Nanobody variants against an NAD-dependent epimerase/dehydratase domain-containing protein

A histidine closing a strand of consecutive valines marks this site on an NAD-dependent epimerase/dehydratase domain-containing protein. Nearby, a helix presents further nonpolar side chains. All structures and effects on binding here are computed, with a model scoring each interface in place of any measurement.

Target sequence: MRILVTGGAGFIGGHLAESFLKDGHDVTVLDNFEPFYAEGIKRHTLDVHREVAEGRAVDYQFVEGDVRDPETVREPVADADVVVHQAAQAGVR

Starting nanobody: QVQLQESGGGLVQAGGSLRLSCAASGSISDADVMGWYRQAPGKQREFVAISFSKKNPLAGSVKGRFTISRDNAKNTVYLQMNSLEPEDTAVYYCNVNVGLEQYWGQGTQVTVSA

Predicted starting complex, target first:
Amino acid sequence: MRILVTGGAGFIGGHLAESFLKDGHDVTVLDNFEPFYAEGIKRHTLDVHREVAEGRAVDYQFVEGDVRDPETVREPVADADVVVHQAAQAGVR
Amino acid sequence: QVQLQESGGGLVQAGGSLRLSCAASGSISDADVMGWYRQAPGKQREFVAISFSKKNPLAGSVKGRFTISRDNAKNTVYLQMNSLEPEDTAVYYCNVNVGLEQYWGQGTQVTVSA
């Protein structure tokens, strides 16, 4: 199935996306690379995702954008079988 | 609007078992995501298990010890935790995703003594 992971380059979302790829699912990651100083770490996470997807022969897509922007999310949400929403900042809520 | 009610946490000795429950109010479908995360003191919240469309992904650290299950008729997700270790001590949070709408429980404390 196709799983959309919002915040999928972040700490929690990145591990979830990697796990879904290893389990043979197609994955779309949506992330906006904020905060700016985390961009290098996030790009490395996306590289790990691409390597795992290639090894599992599944489809991996990355969409750069803000989950709050309806134009950014419309197509990825419509194409997904499941949305795992992790774009919110980490916290106790 | 979805409201979550967690139960089942507590204090247990190492090797013991606990079962967490999280009941959701509102309209939840089989394809919506229900699951569990945990946060130990001084650490970041981490993924434990989720359930959607009859799939039950688990974190590697709990695979073989924890089982997630779901009763769609009751909108309830369960986490069966066996062979508990002190490292499992954390606040466990129920999470539900309905599309881009995200809901969190208040958390339930699980404490595993040596």

Numbering runs sequentially along each chain, without an antibody scheme. At the start, the binder's framework meets target Ile12, Leu16 and Gln86, its CDR2 loop covers Met1, Ile3, Phe20 and Val82, and CDR3 engages that histidine, His85. Every swap is in the binder, and each variant is compared with the working design, the best so far.

What does Glu101→Tyr do in CDR3?

Result: The swap is predicted to be tolerated, with no real gain, and is not kept. Neither the acid nor the aromatic ring holds a steady target contact. Binder Lys55 leaves target Met1 and binder Leu100 loses its backbone hydrogen bond to target His85, at no evident cost.

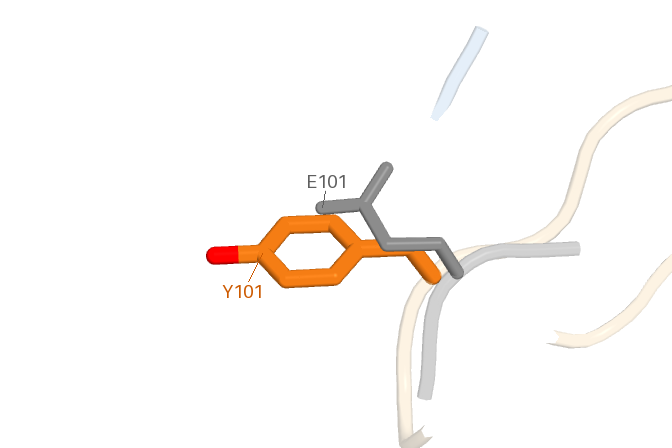
Glu101→Tyr with the old side chain gray and the new one orange; target residues, blue in close-ups, are too distant to appear. In every panel, a dashed line is a polar contact in that particular model; only those that persist from model to model count as bonds in the text.

How does Ile50→Tyr/Ser53→Arg/Pro57→Val/Asn97→Tyr fare across CDR2 and CDR3?

Result: It is far inferior by the score, and the model cannot place it reliably. Ile50 and Pro57 had rested against target Phe20, Ser53 had grazed Met1 and Val82, and Asn97 had hydrogen-bonded to the His85 backbone. The larger replacements may crowd the interface, but no single swap can be blamed.

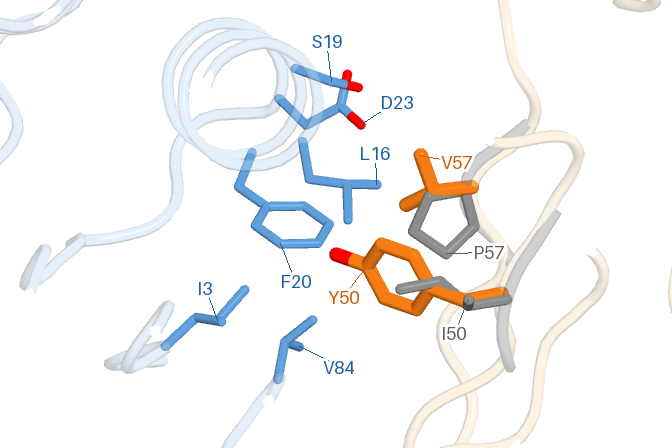
Ile50→Tyr and Pro57→Val overlaid on the earlier pose, near target Leu16, Ser19, Phe20 and Val84.

What follows from Phe52→Met/Pro57→Ser in CDR2?

Result: The pair is predicted to be advantageous and enters the working design. Flexible Met52 keeps phenylalanine's contacts with target Met1, Ile3 and Val82 and adds Phe20. Ser57 stays against Phe20 while hydrogen-bonding to Ser19 and Asp23, which proline's side chain cannot do. Binder Phe47 also reaches target Ser19, though binder Leu100 leaves Val73. Either swap, or both, could supply the gain.

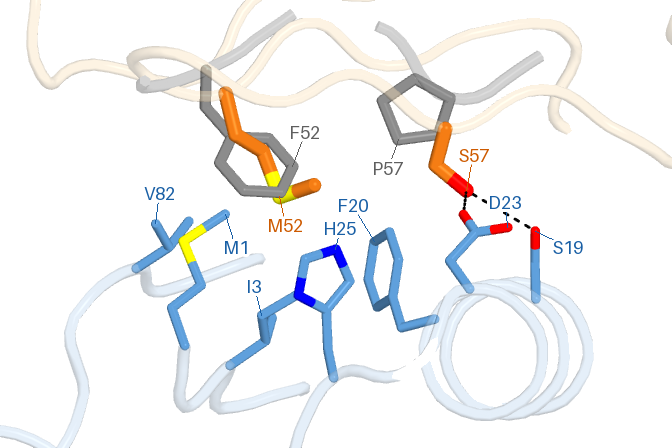
Phe52→Met and Pro57→Ser beside target Met1, Ile3, Ser19, Phe20, Asp23 and Val82.

What happens with Met52→Leu at the same CDR2 position?

Result: The score is essentially level, so methionine stays. The shorter, branched leucine retains target Phe20 but gives up Met1, Ile3 and Val82. Binder Ile50 meanwhile settles against Phe20 and Val84, perhaps compensating within the same hydrophobic patch.

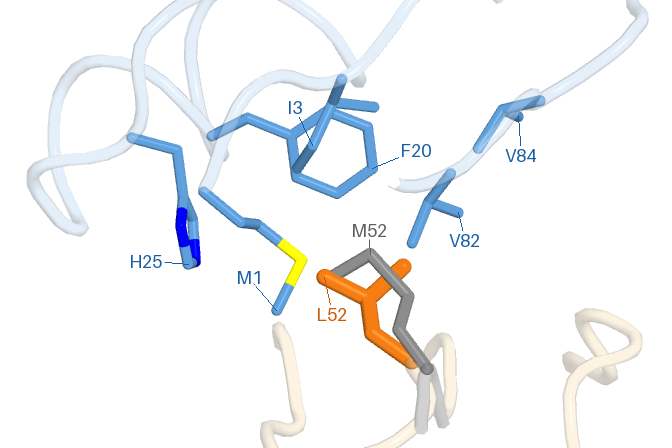
Met52→Leu among target Met1, Ile3, Phe20, Val82 and Val84.

How does CDR1 respond to Val33→Tyr?

Result: The swap is predicted to be severely damaging, leaving no dependable binding pose. Val33 had nestled against target Val84 on the strand. A tyrosine ring probably needs more room than this spot offers.

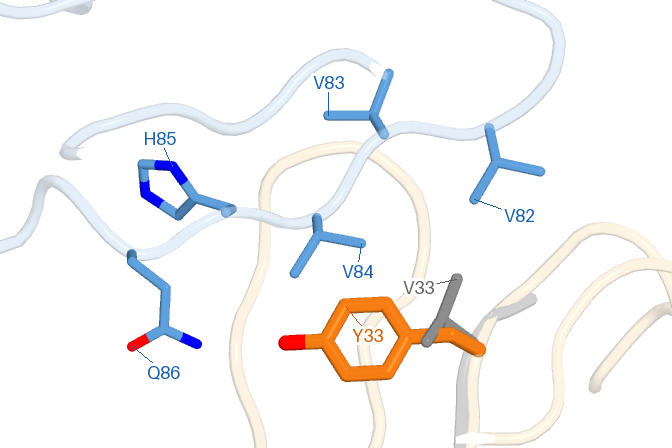
Val33→Tyr overlaid on the earlier pose, along the target stretch from Val82 to Gln86.

What is the effect of Asn56→Gln in CDR2?

Result: This variant is far inferior by the score, and its placement is uncertain. Asn56 had only brushed target Asp23, and glutamine offers the same amide one carbon farther out. The contacts do not explain so large a loss.

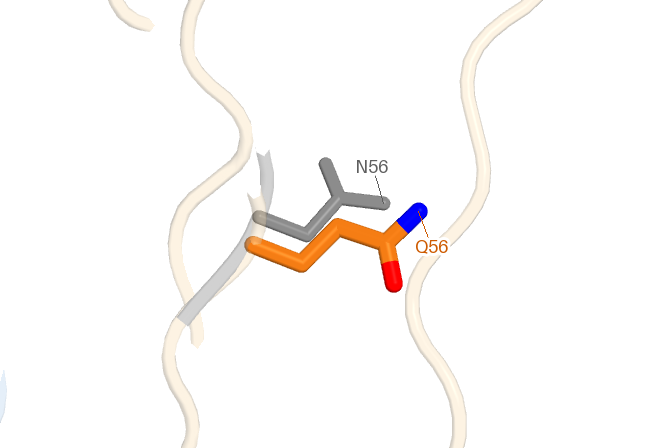
Asn56→Gln, with no target residue near enough to be drawn.

Back in CDR1, what does Val33→Glu do?

Result: Heavy damage is predicted, and the model finds no convincing complex. Glutamate would put a longer, charged side chain where valine met target Val84. Shedding water from a carboxylate is costly beside a nonpolar surface, which may add to a problem of size.

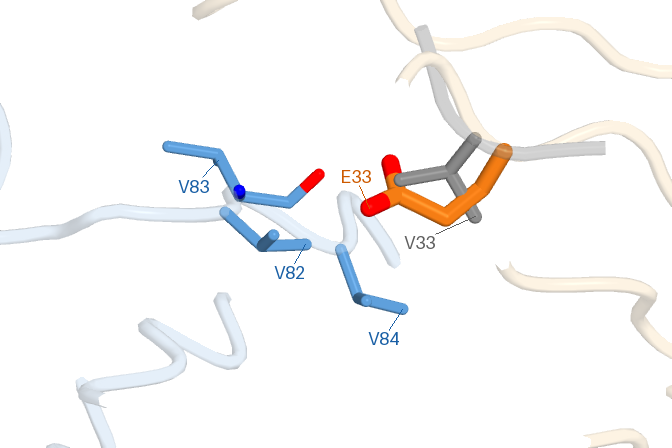
Val33→Glu next to target Val82, Val83 and Val84.

How does Ser57→Lys in CDR2 compare?

Result: By the score it is greatly inferior, with no trustworthy pose. Serine had hydrogen-bonded to target Ser19 and Asp23 while touching Phe20. Lysine could in principle pair with Asp23, but its long chain may not fit where a small hydroxyl sits close to the helix.

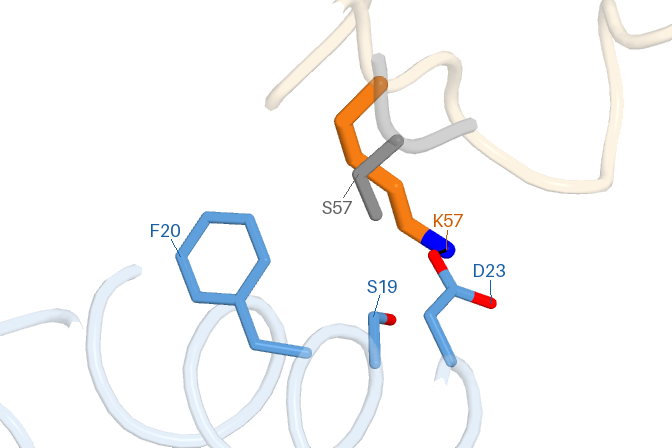
Ser57→Lys facing target Ser19, Phe20 and Asp23.

What comes of Val33→Ala/Met52→Leu/Lys54→Asp/Leu58→Tyr in CDR1 and CDR2?

Result: The combination is superior by the score and becomes the working design. Ala33 only skims target Val84, while Leu52 holds Ile3 and Phe20 but releases Met1 and Val82. Position 54 has no steady contact with either charge, and Tyr58 keeps leucine's backbone hydrogen bond to Ser19, which needs no particular side chain.

Elsewhere, binder Ile50 gains target Phe20 and Val84, binder Phe47 leaves His15, and binder Lys63 loses a salt bridge to Asp23. Met52→Leu alone was neutral, so the other swaps presumably contribute, but the contacts do not show which.

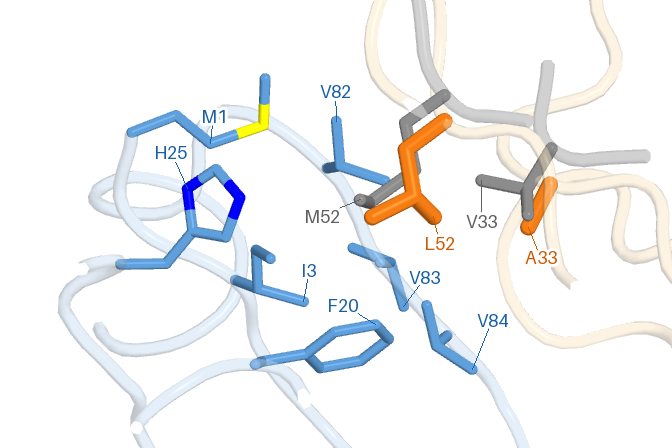
Met52→Leu and Val33→Ala near target Ile3, Phe20, Val82 and Val84.

What does Asn95→His bring to the base of CDR3?

Result: The swap is predicted to be strongly advantageous and is carried forward. Asparagine had grazed target Gln86, and histidine makes only glancing contact with His85 and Gln86. The clearer changes lie elsewhere: binder Asp32 and Asn97 gain hydrogen bonds to the target's Val83 backbone, and binder Leu52 reaches Val82. The ring may therefore act indirectly, seating the loops better along the strand.

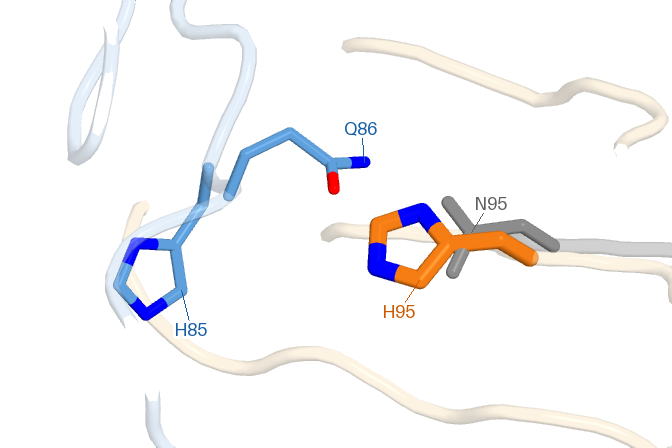
Asn95→His beside target His85 and Gln86.

How does Leu52→Met/Ser57→Ile play out in CDR2?

Result: The pair is far inferior by the score. Met52 keeps target Phe20 but loses Ile3 and Val82, and Ile57 touches Phe20 without serine's hydrogen bonds to Ser19 and Asp23. Binder Ile50 also leaves Phe20 and Val84. Binder Lys55 trades Met1 for a salt bridge to Asp23 and binder Leu100 reaches Val77, without making up the difference.

Methionine served earlier at position 52, so the bulkier, nonpolar Ile57 is the likelier cause, though it is not tested alone.

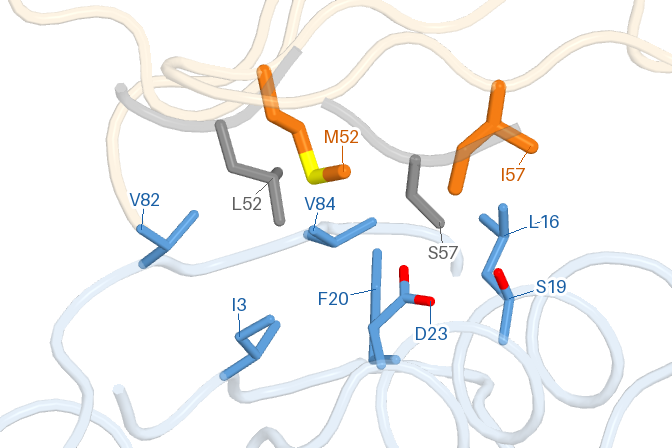
Leu52→Met and Ser57→Ile near target Ile3, Ser19, Phe20, Asp23 and Val82.

What happens to the CDR3 interface with Leu100→Ser?

Result: A large loss is predicted. Leucine had lain against target Val67, Val73 and His85, with a backbone hydrogen bond to His85; serine retains only a faint touch on that histidine. Binder Asp32 also loses its hold on Val83, and binder Leu52 on Val82. This suggests that leucine is a hydrophobic anchor whose removal loosens other loops too.

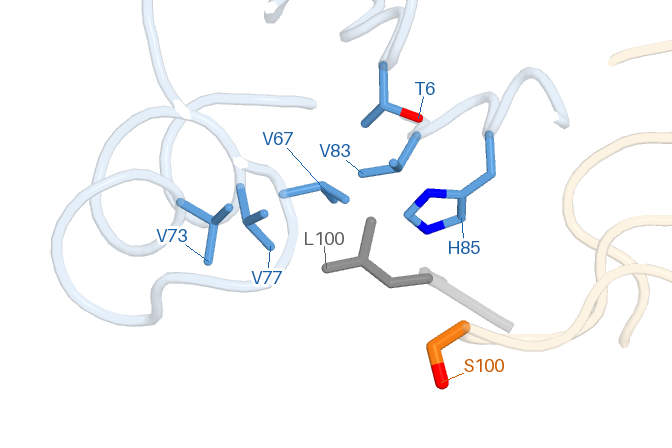
Leu100→Ser with target Val67, Val73, Val77 and His85.

What is the effect of His95→Asn/Gly99→Ala/Glu101→Arg/Gln102→Glu, all in CDR3?

Result: The set is predicted to be highly damaging, and its pose is unreliable. His95, Gly99 and Glu101 had each lightly touched target His85, while Gln102 lay against it and hydrogen-bonded to both it and the Ala87 backbone. Glutamate lacks glutamine's hydrogen-bond donor, and alanine restricts the backbone more than glycine. Undoing the favorable histidine swap probably costs something too, but the effects cannot be separated.

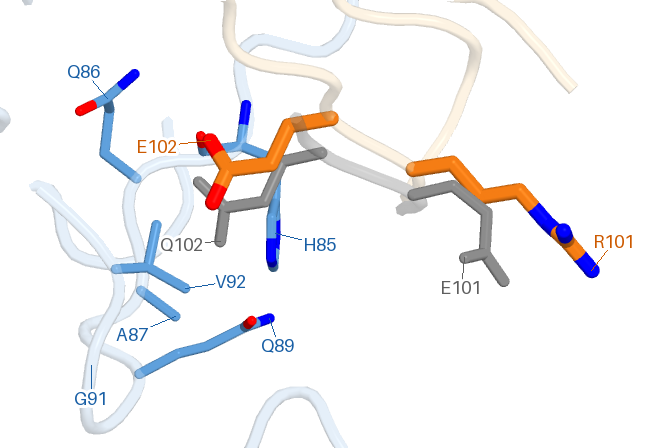
Gln102→Glu and Glu101→Arg near target His85, Gln86, Ala87 and Gln89.

How does Tyr103→Ser at the end of CDR3 fare?

Result: It is predicted to be tolerated, scoring about the same, and the working design keeps tyrosine. Neither side chain has a lasting target contact, which fits the indifference to removing a whole ring.

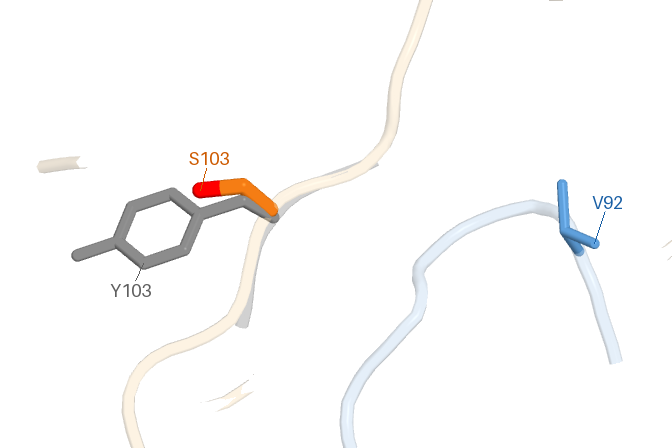
Tyr103→Ser with target Val92 nearby.

What follows from Ile50→Met/Asn97→Thr/Leu100→Tyr/Tyr103→Leu in CDR2 and CDR3?

Result: This variant is much inferior by the score and cannot be positioned with confidence. Ile50 had spanned target Leu16, Phe20 and Val84, Asn97 had hydrogen-bonded to the Val83 and His85 backbone, and Leu100 had met Val67, Val73 and His85. Threonine may fall short of the strand, and methionine or tyrosine may fit those surfaces poorly. Position 103, lacking steady contacts, is the least likely cause.

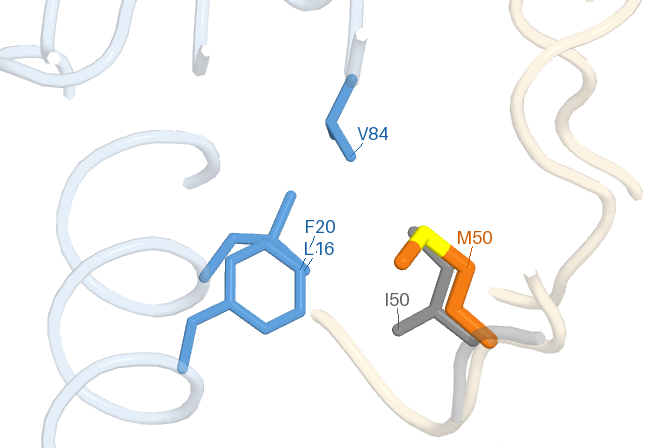
Ile50→Met overlaid on the earlier pose, facing target Leu16, Phe20 and Val84.

What does Asp32→Gly/Ile50→Tyr/Asn97→Asp/Glu101→Met do across the three CDRs?

Result: The predicted damage is severe, with no credible pose. Glycine removes the side chain of Asp32, a residue that had hydrogen-bonded to the target's Val83 backbone. Aspartate at 97 cannot donate side-chain hydrogen bonds as asparagine can, and Tyr50 adds bulk beside target Leu16, Phe20 and Val84. Glu101 had merely brushed His85. Any of the first three swaps could be responsible.

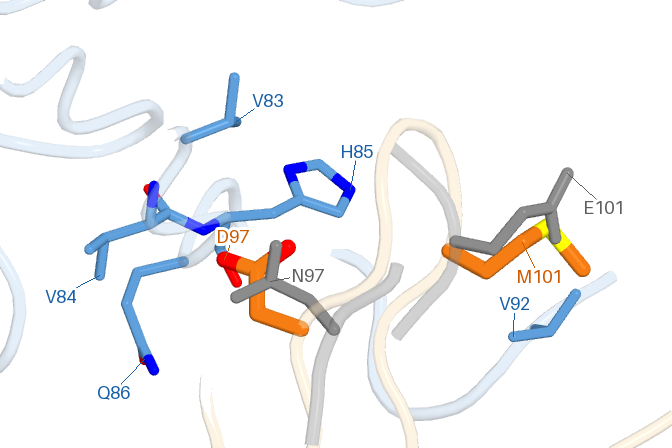
Asn97→Asp and Glu101→Met overlaid on the earlier pose, near target Val83, Val84, His85 and Gln86.

The best design overall carries Val33→Ala/Phe52→Leu/Lys54→Asp/Pro57→Ser/Leu58→Tyr/Asn95→His. It is far superior to the start by the score, and its interface is predicted with confidence.

Final nanobody: QVQLQESGGGLVQAGGSLRLSCAASGSISDADAMGWYRQAPGKQREFVAISLSDKNSYAGSVKGRFTISRDNAKNTVYLQMNSLEPEDTAVYYCHVNVGLEQYWGQGTQVTVSA

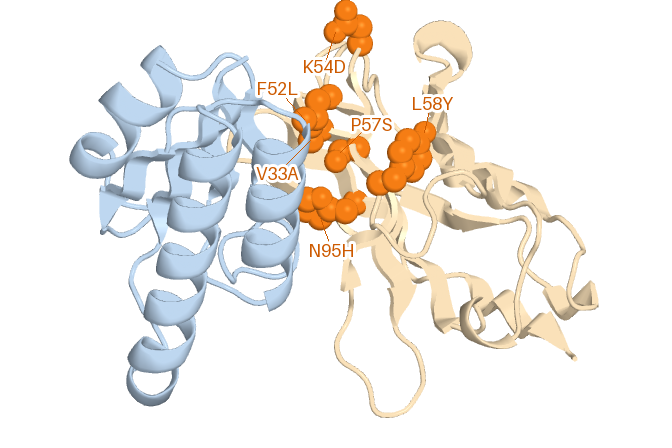
The whole final complex, with the target pale blue, the binder pale orange and side chains that differ from the start as orange spheres.

The predictions favor a binder that hydrogen-bonds along the target's strand and covers the nonpolar surfaces around it. Binder Asp32, Asn97 and Gln102 supply polar groups to the backbone at target Val83, His85 and Ala87, with histidine preferred over asparagine at binder position 95. Leu100 provides a hydrophobic side chain for target Val67, Val73 and His85. Ile50 and a leucine or methionine at 52 cover the patch around target Phe20, while small, polar Ser57 suits Ser19 and Asp23. Binder framework residues Tyr37, Gln44, Arg45 and Phe47, never varied here, meet target Phe11, Ile12, Leu16 and Gln86.

The predictions also favor keeping position 33 small and nonpolar and retaining Asn56. They argue against large side chains at 57, against a small polar one at 100 and, less certainly, against combined changes that include positions 50 and 97. Positions 101 and 103 each accept the single swap tried and appear to offer more freedom.